Substitutions in an antibody Fv modelled against a YlxR domain-containing protein

The starting design is an antibody Fv that sits across helices, strands and loops of its target, a YlxR domain-containing protein from Chloroflexota. All structures and effects on binding are computed rather than measured, and reflect how each predicted interface is rated.

Target: MLRARDAKKRKLTLKRMSRKNKHIPQRTCIACRQTRDKENLIRLVCSDGGIVEVDPSAKKPGRGAYLCLQKDCWEIGLKGNRLEHALRTKLSIDNRQALIEYSNNLPGGSRI

Starting design: VH: QVQLVQSGAEVKKPGSSVKVSCKASGGTFSDYNIHWVRQAPGQGLEWMGEIKLRLGIRDYNQRFKGRVTITADESTSTAYMELSSLRSEDTAVYYCARNELDIFSWYLDIWGQGTLVTVSS VL: DIVMTQTPLSLSVTPGQPASISCRSSQSLLHDDGFTYLHWYLQKPGQSPQLLIYEVSNRASGVPDRFSGSGSGTDFTLKISRVEAEDVGVYYCMQIDPGSSTFGQGTKLEIK

Here is the predicted structure of the unmutated complex.
């Protein structure tokens, strides 16, 4: 009785603490515009050499752009100038192709 | 030429549901994001929700949460909006509109003709 | 929700004279992808709405150059340099965001 009540109270406290201590910043996918925890997105960053690259650690300095872990979002986000605008840079043909090839290893669309 | 053609006007009683259809012709339906917008008589436009067909994402205006269901049938290139638990305040013209997948600004460039739904006792 | 406030709500203009419509949002419309999803629509009497301006300042196909849009952050303006009889109707600003897209109240334009 006391154990069950204490466990339930602890669970509610952890849930509240999880919300308060969920300090993972949220970011918006440039393709679908859904907002997700940063850890559920792939960060892209412009390196010092002007090359846009995936940042798996999310620790590289500079402006980031974010895409879902879903191939369809990458196909959409790599069209046109969306990524270039978000990162304030230009993508060479080879840079864009490299990012497309990275996306080919991502899972296909998921239904929610 | 892309066109959206909606189902005809409906008269409904309070407490019932209505399902409005929006048939697309031209273009590639799976690349559309279909939005629903309503306009009460003499009033402004109110966004109700959206389905992003290629991504399988549905988003609803929180004001309608629980009452609006947006669906699509790709085999007939038709989107649907169902509004349940109708009230007299739901009397409006209901529009479907689309933006194309490549248009991330999500501006609504093609609109249906509208469907008048009248809710009266 | 983001509240979109238009002023004036009604406006009567002599043909050939300019018109200006203000749209103010309750919070900034500049998204973290660097875009501002603010659009203008015209609903002519008895018709469905039609797109005029997208992303603040871009004219849609077939829209005359007497229509222009400007603004940033929370303050946006639609201008008609010389009003013509075909311009009568209700003008709406719209912000689009997943789950929370909103329109302004509308500005009715009439010919004096």

Numbering is sequential along each chain, and binder residues are labelled VH or VL. In CDR-H2, VH Arg54 forms salt bridges with target Asp72 and Glu75, while VH Leu55 and Ile57 lie against target Cys32. CDR-H3 reaches target Ile76, Lys79 and Arg82 through VH Leu101, Asp102 and Phe104, respectively. Target Arg33 is surrounded by VH Trp106 and residues of CDR-L1 and CDR-L3. Each candidate is made from, and compared with, the best design so far, called the parent sequence.

The first candidate combines VH L55F with VL H31D and F35R. VH Leu55 rests against target Cys32, Asp72 and Ile76, VL His31 hydrogen-bonds to target Arg33, and VL Phe35 touches target Arg82 and His85. After these substitutions, the predicted affinity for the target is higher, and the candidate becomes the parent sequence. VH Phe55 keeps the leucine's contacts and adds target Ala31 and Cys73. VL Asp31 forms a salt bridge with target Arg33 as VL Asp97 loses its own, and VL Arg35 retains only the contact with target His85. Fuller packing by the ring and the new charge pair may both help, but their effects cannot be separated.

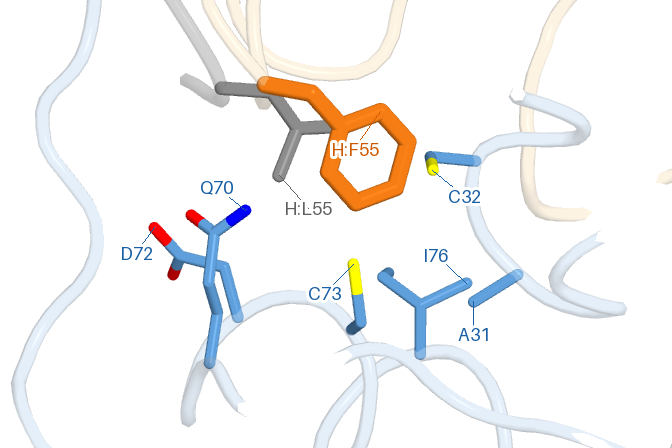
VH L55F is shown with the old side chain in gray, the new one in orange, and target residues including Ala31, Cys32, Cys73 and Ile76 in blue. Each close-up shows one of several predicted models, with close polar atoms joined by dashes; the text follows the consensus of the predictions, so the two can differ.

VH D59L replaces a CDR-H2 aspartate that hydrogen-bonds to target Gln34 in the starting design but only grazes it in the parent sequence. The substitution is predicted to be unfavorable for binding and is not kept. Leucine is just as marginal to target Gln34, and VH Lys52 gains a hydrogen bond to the backbone of target Cys32. These contacts do not explain the decline.

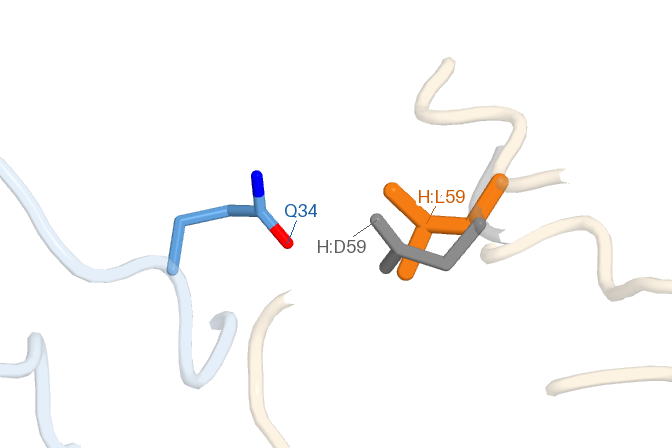
VH D59L is shown beside target Gln34.

VH R54L replaces the arginine that pairs with target Asp72 and Glu75 and now also leans on target Ile76. That residue makes a backbone hydrogen bond with target Arg111 as well, whose positive charge lies close to its own. The variant is predicted to be a far looser binder than the parent sequence and is discarded. No reliable pose emerges, so new contacts cannot be assigned. The likely cost is that leucine offers nothing to the acidic side chains of the target helix.

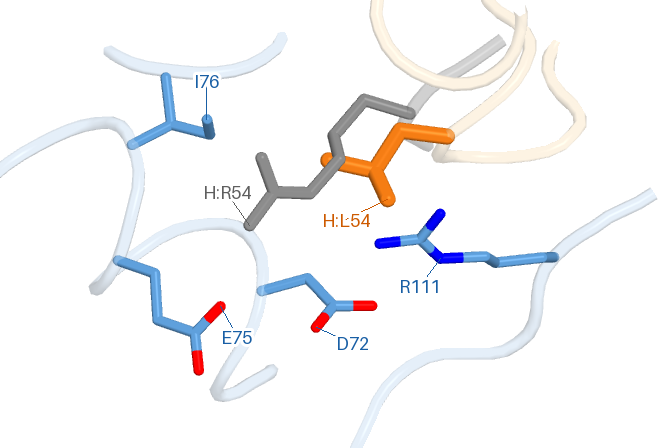
VH R54L is shown with target Asp72, Glu75, Ile76 and Arg111.

VH R54Y exchanges the same salt-bridging arginine for an aromatic ring bearing a hydroxyl. In short, the prediction is worse binding, and the arginine stays. Tyrosine lies against target Asp72, Ile76 and Arg111 and hydrogen-bonds to target Glu75. This polar contact may explain why it fares less badly than leucine, although it apparently cannot replace a positive charge.

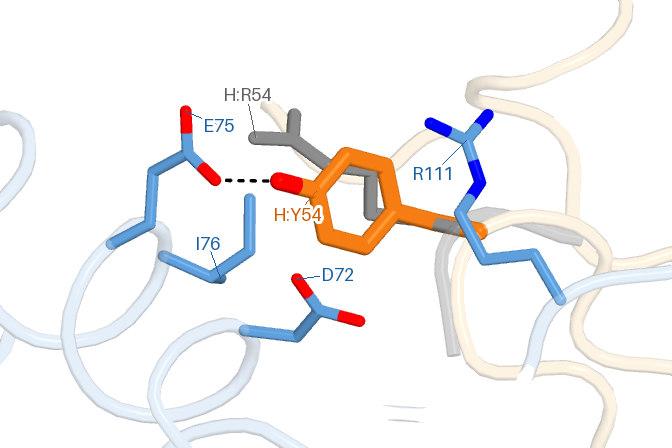
VH R54Y is shown with target Asp72, Glu75, Ile76 and Arg111.

VH F104E alters a CDR-H3 phenylalanine that lies against target Arg82. Compared with the parent sequence, its modelled binding is judged better, and the substitution is carried forward. Glutamate contacts target Asn81 and Arg82 and hydrogen-bonds to the backbone of both. Here a target loop runs into a helix, and free backbone amides at such junctions are good partners for a carboxylate. The gain probably comes from these bonds, which a phenyl ring cannot make.

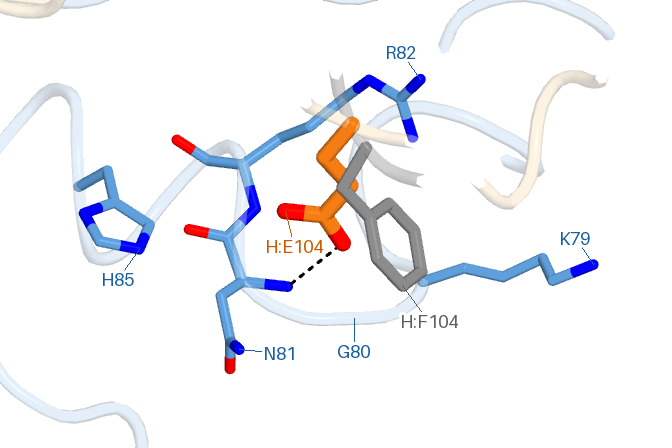
VH F104E is shown with target Lys79, Gly80, Asn81, Arg82 and His85.

The next candidate pairs VH D31N with VH W106M. VH Asp31, in CDR-H1, has no persistent target contact, whereas VH Trp106 now touches target Ala31 and Arg33. If the binder takes on both substitutions, its engagement with the target is expected to be enhanced, so both enter the parent sequence. VH Met106 stays against target Arg33, and VH Asn31 still lacks a stable contact. VH Lys52 gains a hydrogen bond to the backbone of target Cys32, while VL Tyr37 and Pro98 ease away from target Arg33. The flexible methionine may let the interface settle differently, but neither substitution is tested alone.

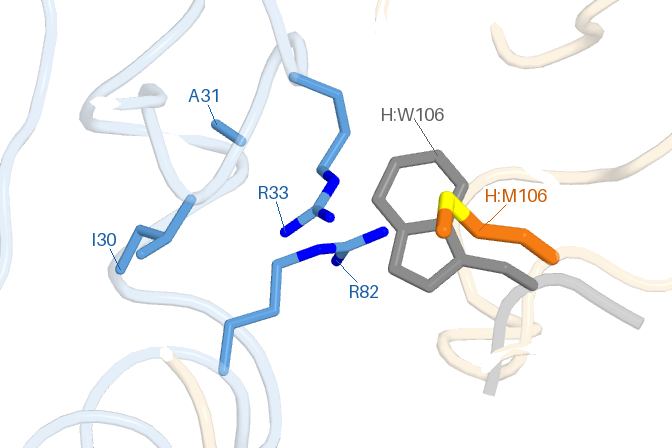
VH W106M is shown with target Ile30, Ala31, Arg33 and Arg82.

VH E104Y is combined with VL D32K. In the parent sequence, VH Glu104 supplements its hydrogen bonds with a salt bridge to target Arg82, and VL Asp32 makes a backbone hydrogen bond with target Arg63. After these substitutions, the computed affinity is far lower, and neither is kept. The placement of the binder is too uncertain to interpret. Loss of the VH carboxylate is a plausible cause, as is the VL charge reversal near a basic target residue.

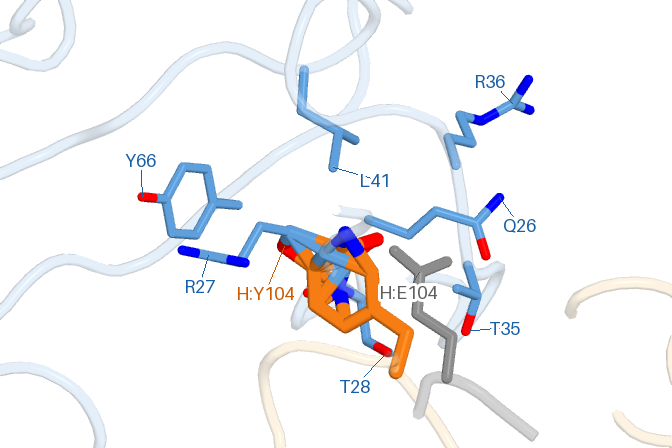
VH E104Y is shown with the old binder laid onto the new pose, among target residues including Gln26, Arg27, Thr28 and Arg36.

Another candidate carries VH I57F with VL D31Q and Y37E. VH Ile57 contacts target Cys32 and Gln34, VL Asp31 pairs with target Arg33, and VL Tyr37 only brushes that arginine. The combination is predicted to be unfavorable for binding and is set aside. VH Phe57 reaches the same residues as isoleucine, VL Gln31 hydrogen-bonds to target Arg33, and VL Glu37 takes over the salt bridge. The charge may be better placed at VL position 31, but the contacts reveal no clear cause.

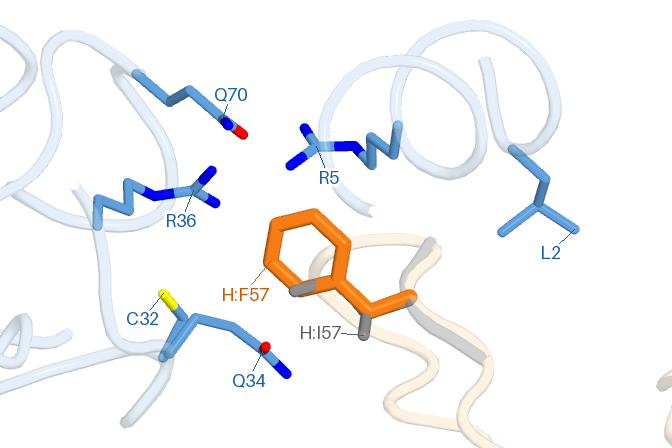
VH I57F is shown with the old binder laid onto the new pose, near target residues including Cys32, Gln34 and Arg36.

VH F55L and E104M are next joined by VL P98A. VH Phe55 covers the patch around target Cys32 and Cys73, VH Glu104 bonds to target Asn81 and Arg82, and VL Pro98 skims target Thr28, Arg33 and Thr35. This variant is expected to bind far more loosely than the parent sequence, which is retained. It has no dependable pose. A smaller side chain at VH position 55 and the missing carboxylate at VH position 104 could both contribute, as could loss of the proline's rigidity.

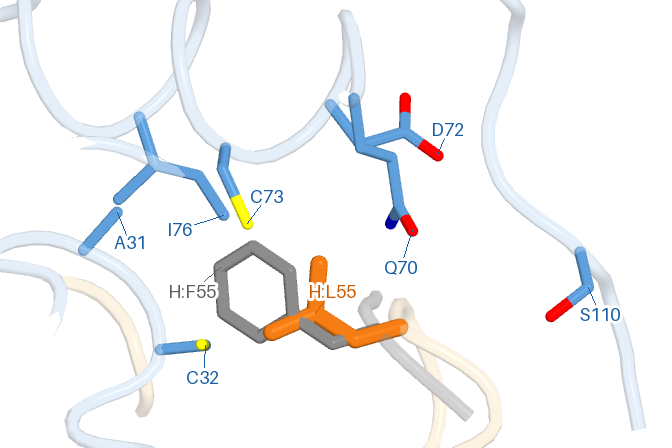
VH F55L is shown with target residues including Ala31, Cys32, Asp72, Cys73 and Ile76.

VH E104T changes only the glutamate that engages target Asn81 and Arg82. In brief, worse binding is predicted, and glutamate remains. Threonine still touches target Arg82 but makes neither the hydrogen bonds to the backbone nor the salt bridge. Polarity alone thus seems insufficient without glutamate's reach and charge.

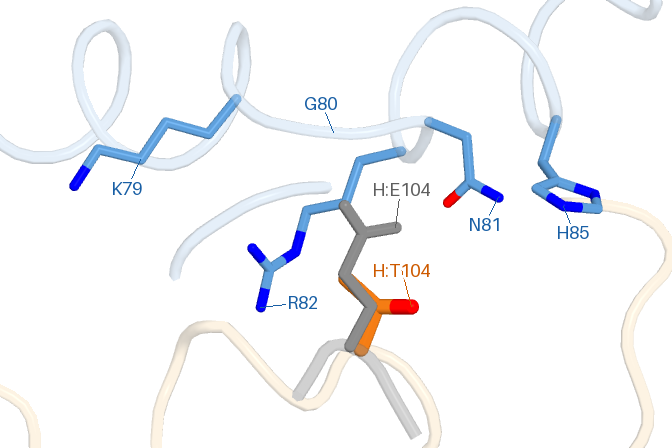
VH E104T is shown with target Lys79, Gly80, Asn81, Arg82 and His85.

VH F55L, E104L and M106W together alter the residues facing the target's Cys32 patch, Arg82 and Arg33, respectively. Against the parent sequence, the variant's modelled binding is judged far worse, and it is dropped. The binder shifts on the target. VH Leu55 gives up target Ala31 and Cys73, while VH Trp106 contacts target Cys32 and Arg33. VH Leu104 touches target Arg82 and makes a backbone hydrogen bond with it, but loses the salt bridge and all contact with target Asn81. VH Arg54 also leaves target Ile76 and nears the like charge of target Lys79. The penalty probably reflects several of these changes.

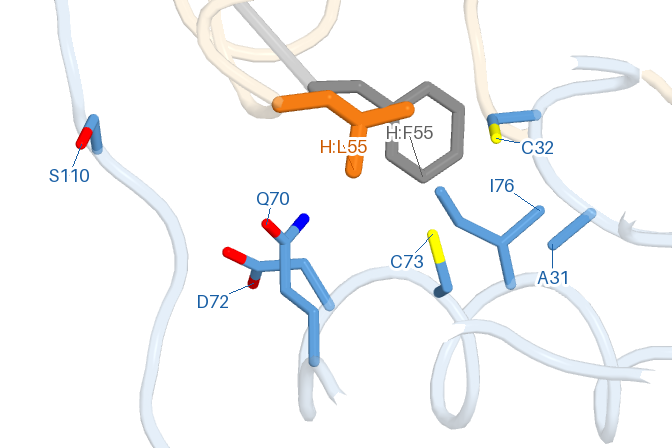
VH F55L is shown among target residues including Ala31, Cys32, Gln70, Cys73 and Ile76.

VH F55V and G56I change adjacent CDR-H2 residues. The phenylalanine spans target Ala31, Cys32, Asp72, Cys73 and Ile76, and the glycine lies at the fringe of target Ser110, Arg111 and Ile112. If the binder takes on this pair, its engagement is expected to be severely impaired, so the parent sequence stands. No trustworthy pose is obtained. Valine may be too short to cover the patch, and isoleucine may crowd the target or strain a turn suited to glycine.

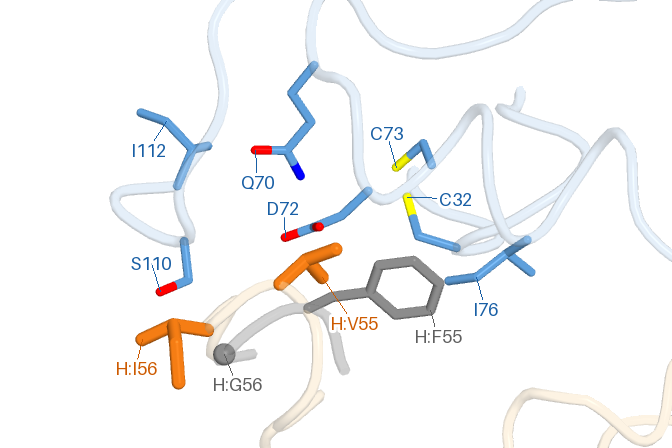
VH F55V and G56I are shown with target residues including Cys32, Cys73, Ile76, Ser110 and Ile112.

VH E104W is combined with VL Q27D and P98Q. VH Glu104 holds target Asn81 and Arg82, VL Gln27 has no lasting target contact, and VL Pro98 makes only glancing ones. After these substitutions, the predicted affinity is far lower, and none is retained. In a shifted pose, VH Trp104 lies against target Arg82 and His85, and VL Gln98 hydrogen-bonds to target Gln34. These additions apparently fail to offset the lost glutamate interactions, although the VL substitutions may carry costs of their own.

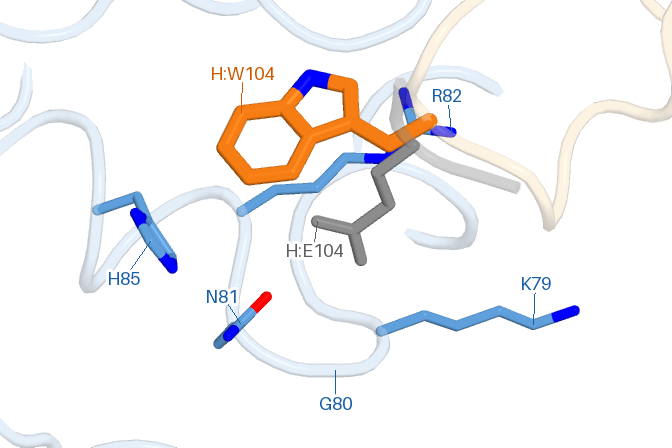
VH E104W is shown with target Lys79, Gly80, Asn81, Arg82 and His85.

VH K52M replaces the CDR-H2 lysine that hydrogen-bonds to the backbone of target Cys32. The substitution is computed to be strongly unfavorable for binding, and lysine is kept. Methionine has only slight contact with target Cys32, Gln34 and Ile112. Because it is similar in length but lacks the charged amino group, the result suggests that this group is what matters.

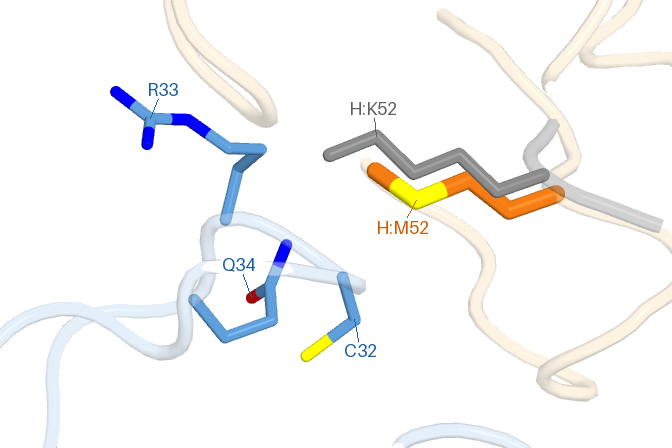
VH K52M is shown with target Cys32, Arg33 and Gln34.

The best design overall carries VH D31N, L55F, F104E and W106M with VL H31D and F35R. It is predicted to bind far better than the starting design, and its interface is modelled with confidence.

Final design: VH: QVQLVQSGAEVKKPGSSVKVSCKASGGTFSNYNIHWVRQAPGQGLEWMGEIKLRFGIRDYNQRFKGRVTITADESTSTAYMELSSLRSEDTAVYYCARNELDIESMYLDIWGQGTLVTVSS VL: DIVMTQTPLSLSVTPGQPASISCRSSQSLLDDDGRTYLHWYLQKPGQSPQLLIYEVSNRASGVPDRFSGSGSGTDFTLKISRVEAEDVGVYYCMQIDPGSSTFGQGTKLEIK

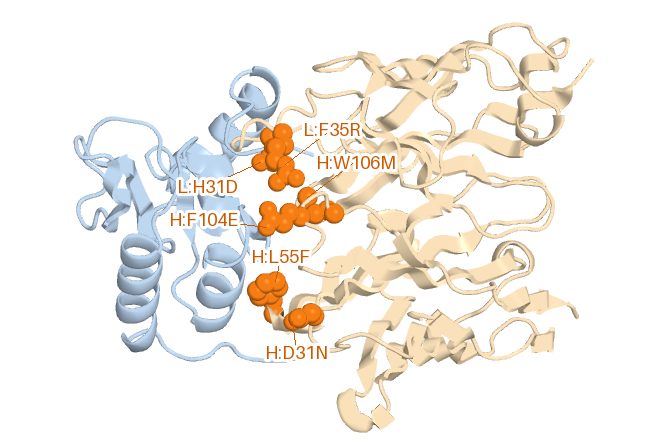
The whole final complex is shown with the target in pale blue, the binder in pale orange, and side chains that differ from the start as orange spheres.

The predictions favor a binder that places charged side chains precisely around a packed hydrophobic patch. Single substitutions give the clearest support to VH Glu104 at the backbone of target Asn81 and Arg82, VH Arg54 opposite target Asp72 and Glu75, and VH Lys52 at the backbone of target Cys32. Combined substitutions suggest, less directly, an aromatic ring at VH position 55 against target Cys32, Cys73 and Ile76, with VH Met106 and an acidic VL position 31 beside target Arg33. The predictions disfavor exchanging the charges at VH positions 52, 54 and 104 for neutral side chains, even large ones that still touch the target. They also argue against leucine at VH position 59 and, more tentatively, against smaller aliphatic residues at VH position 55.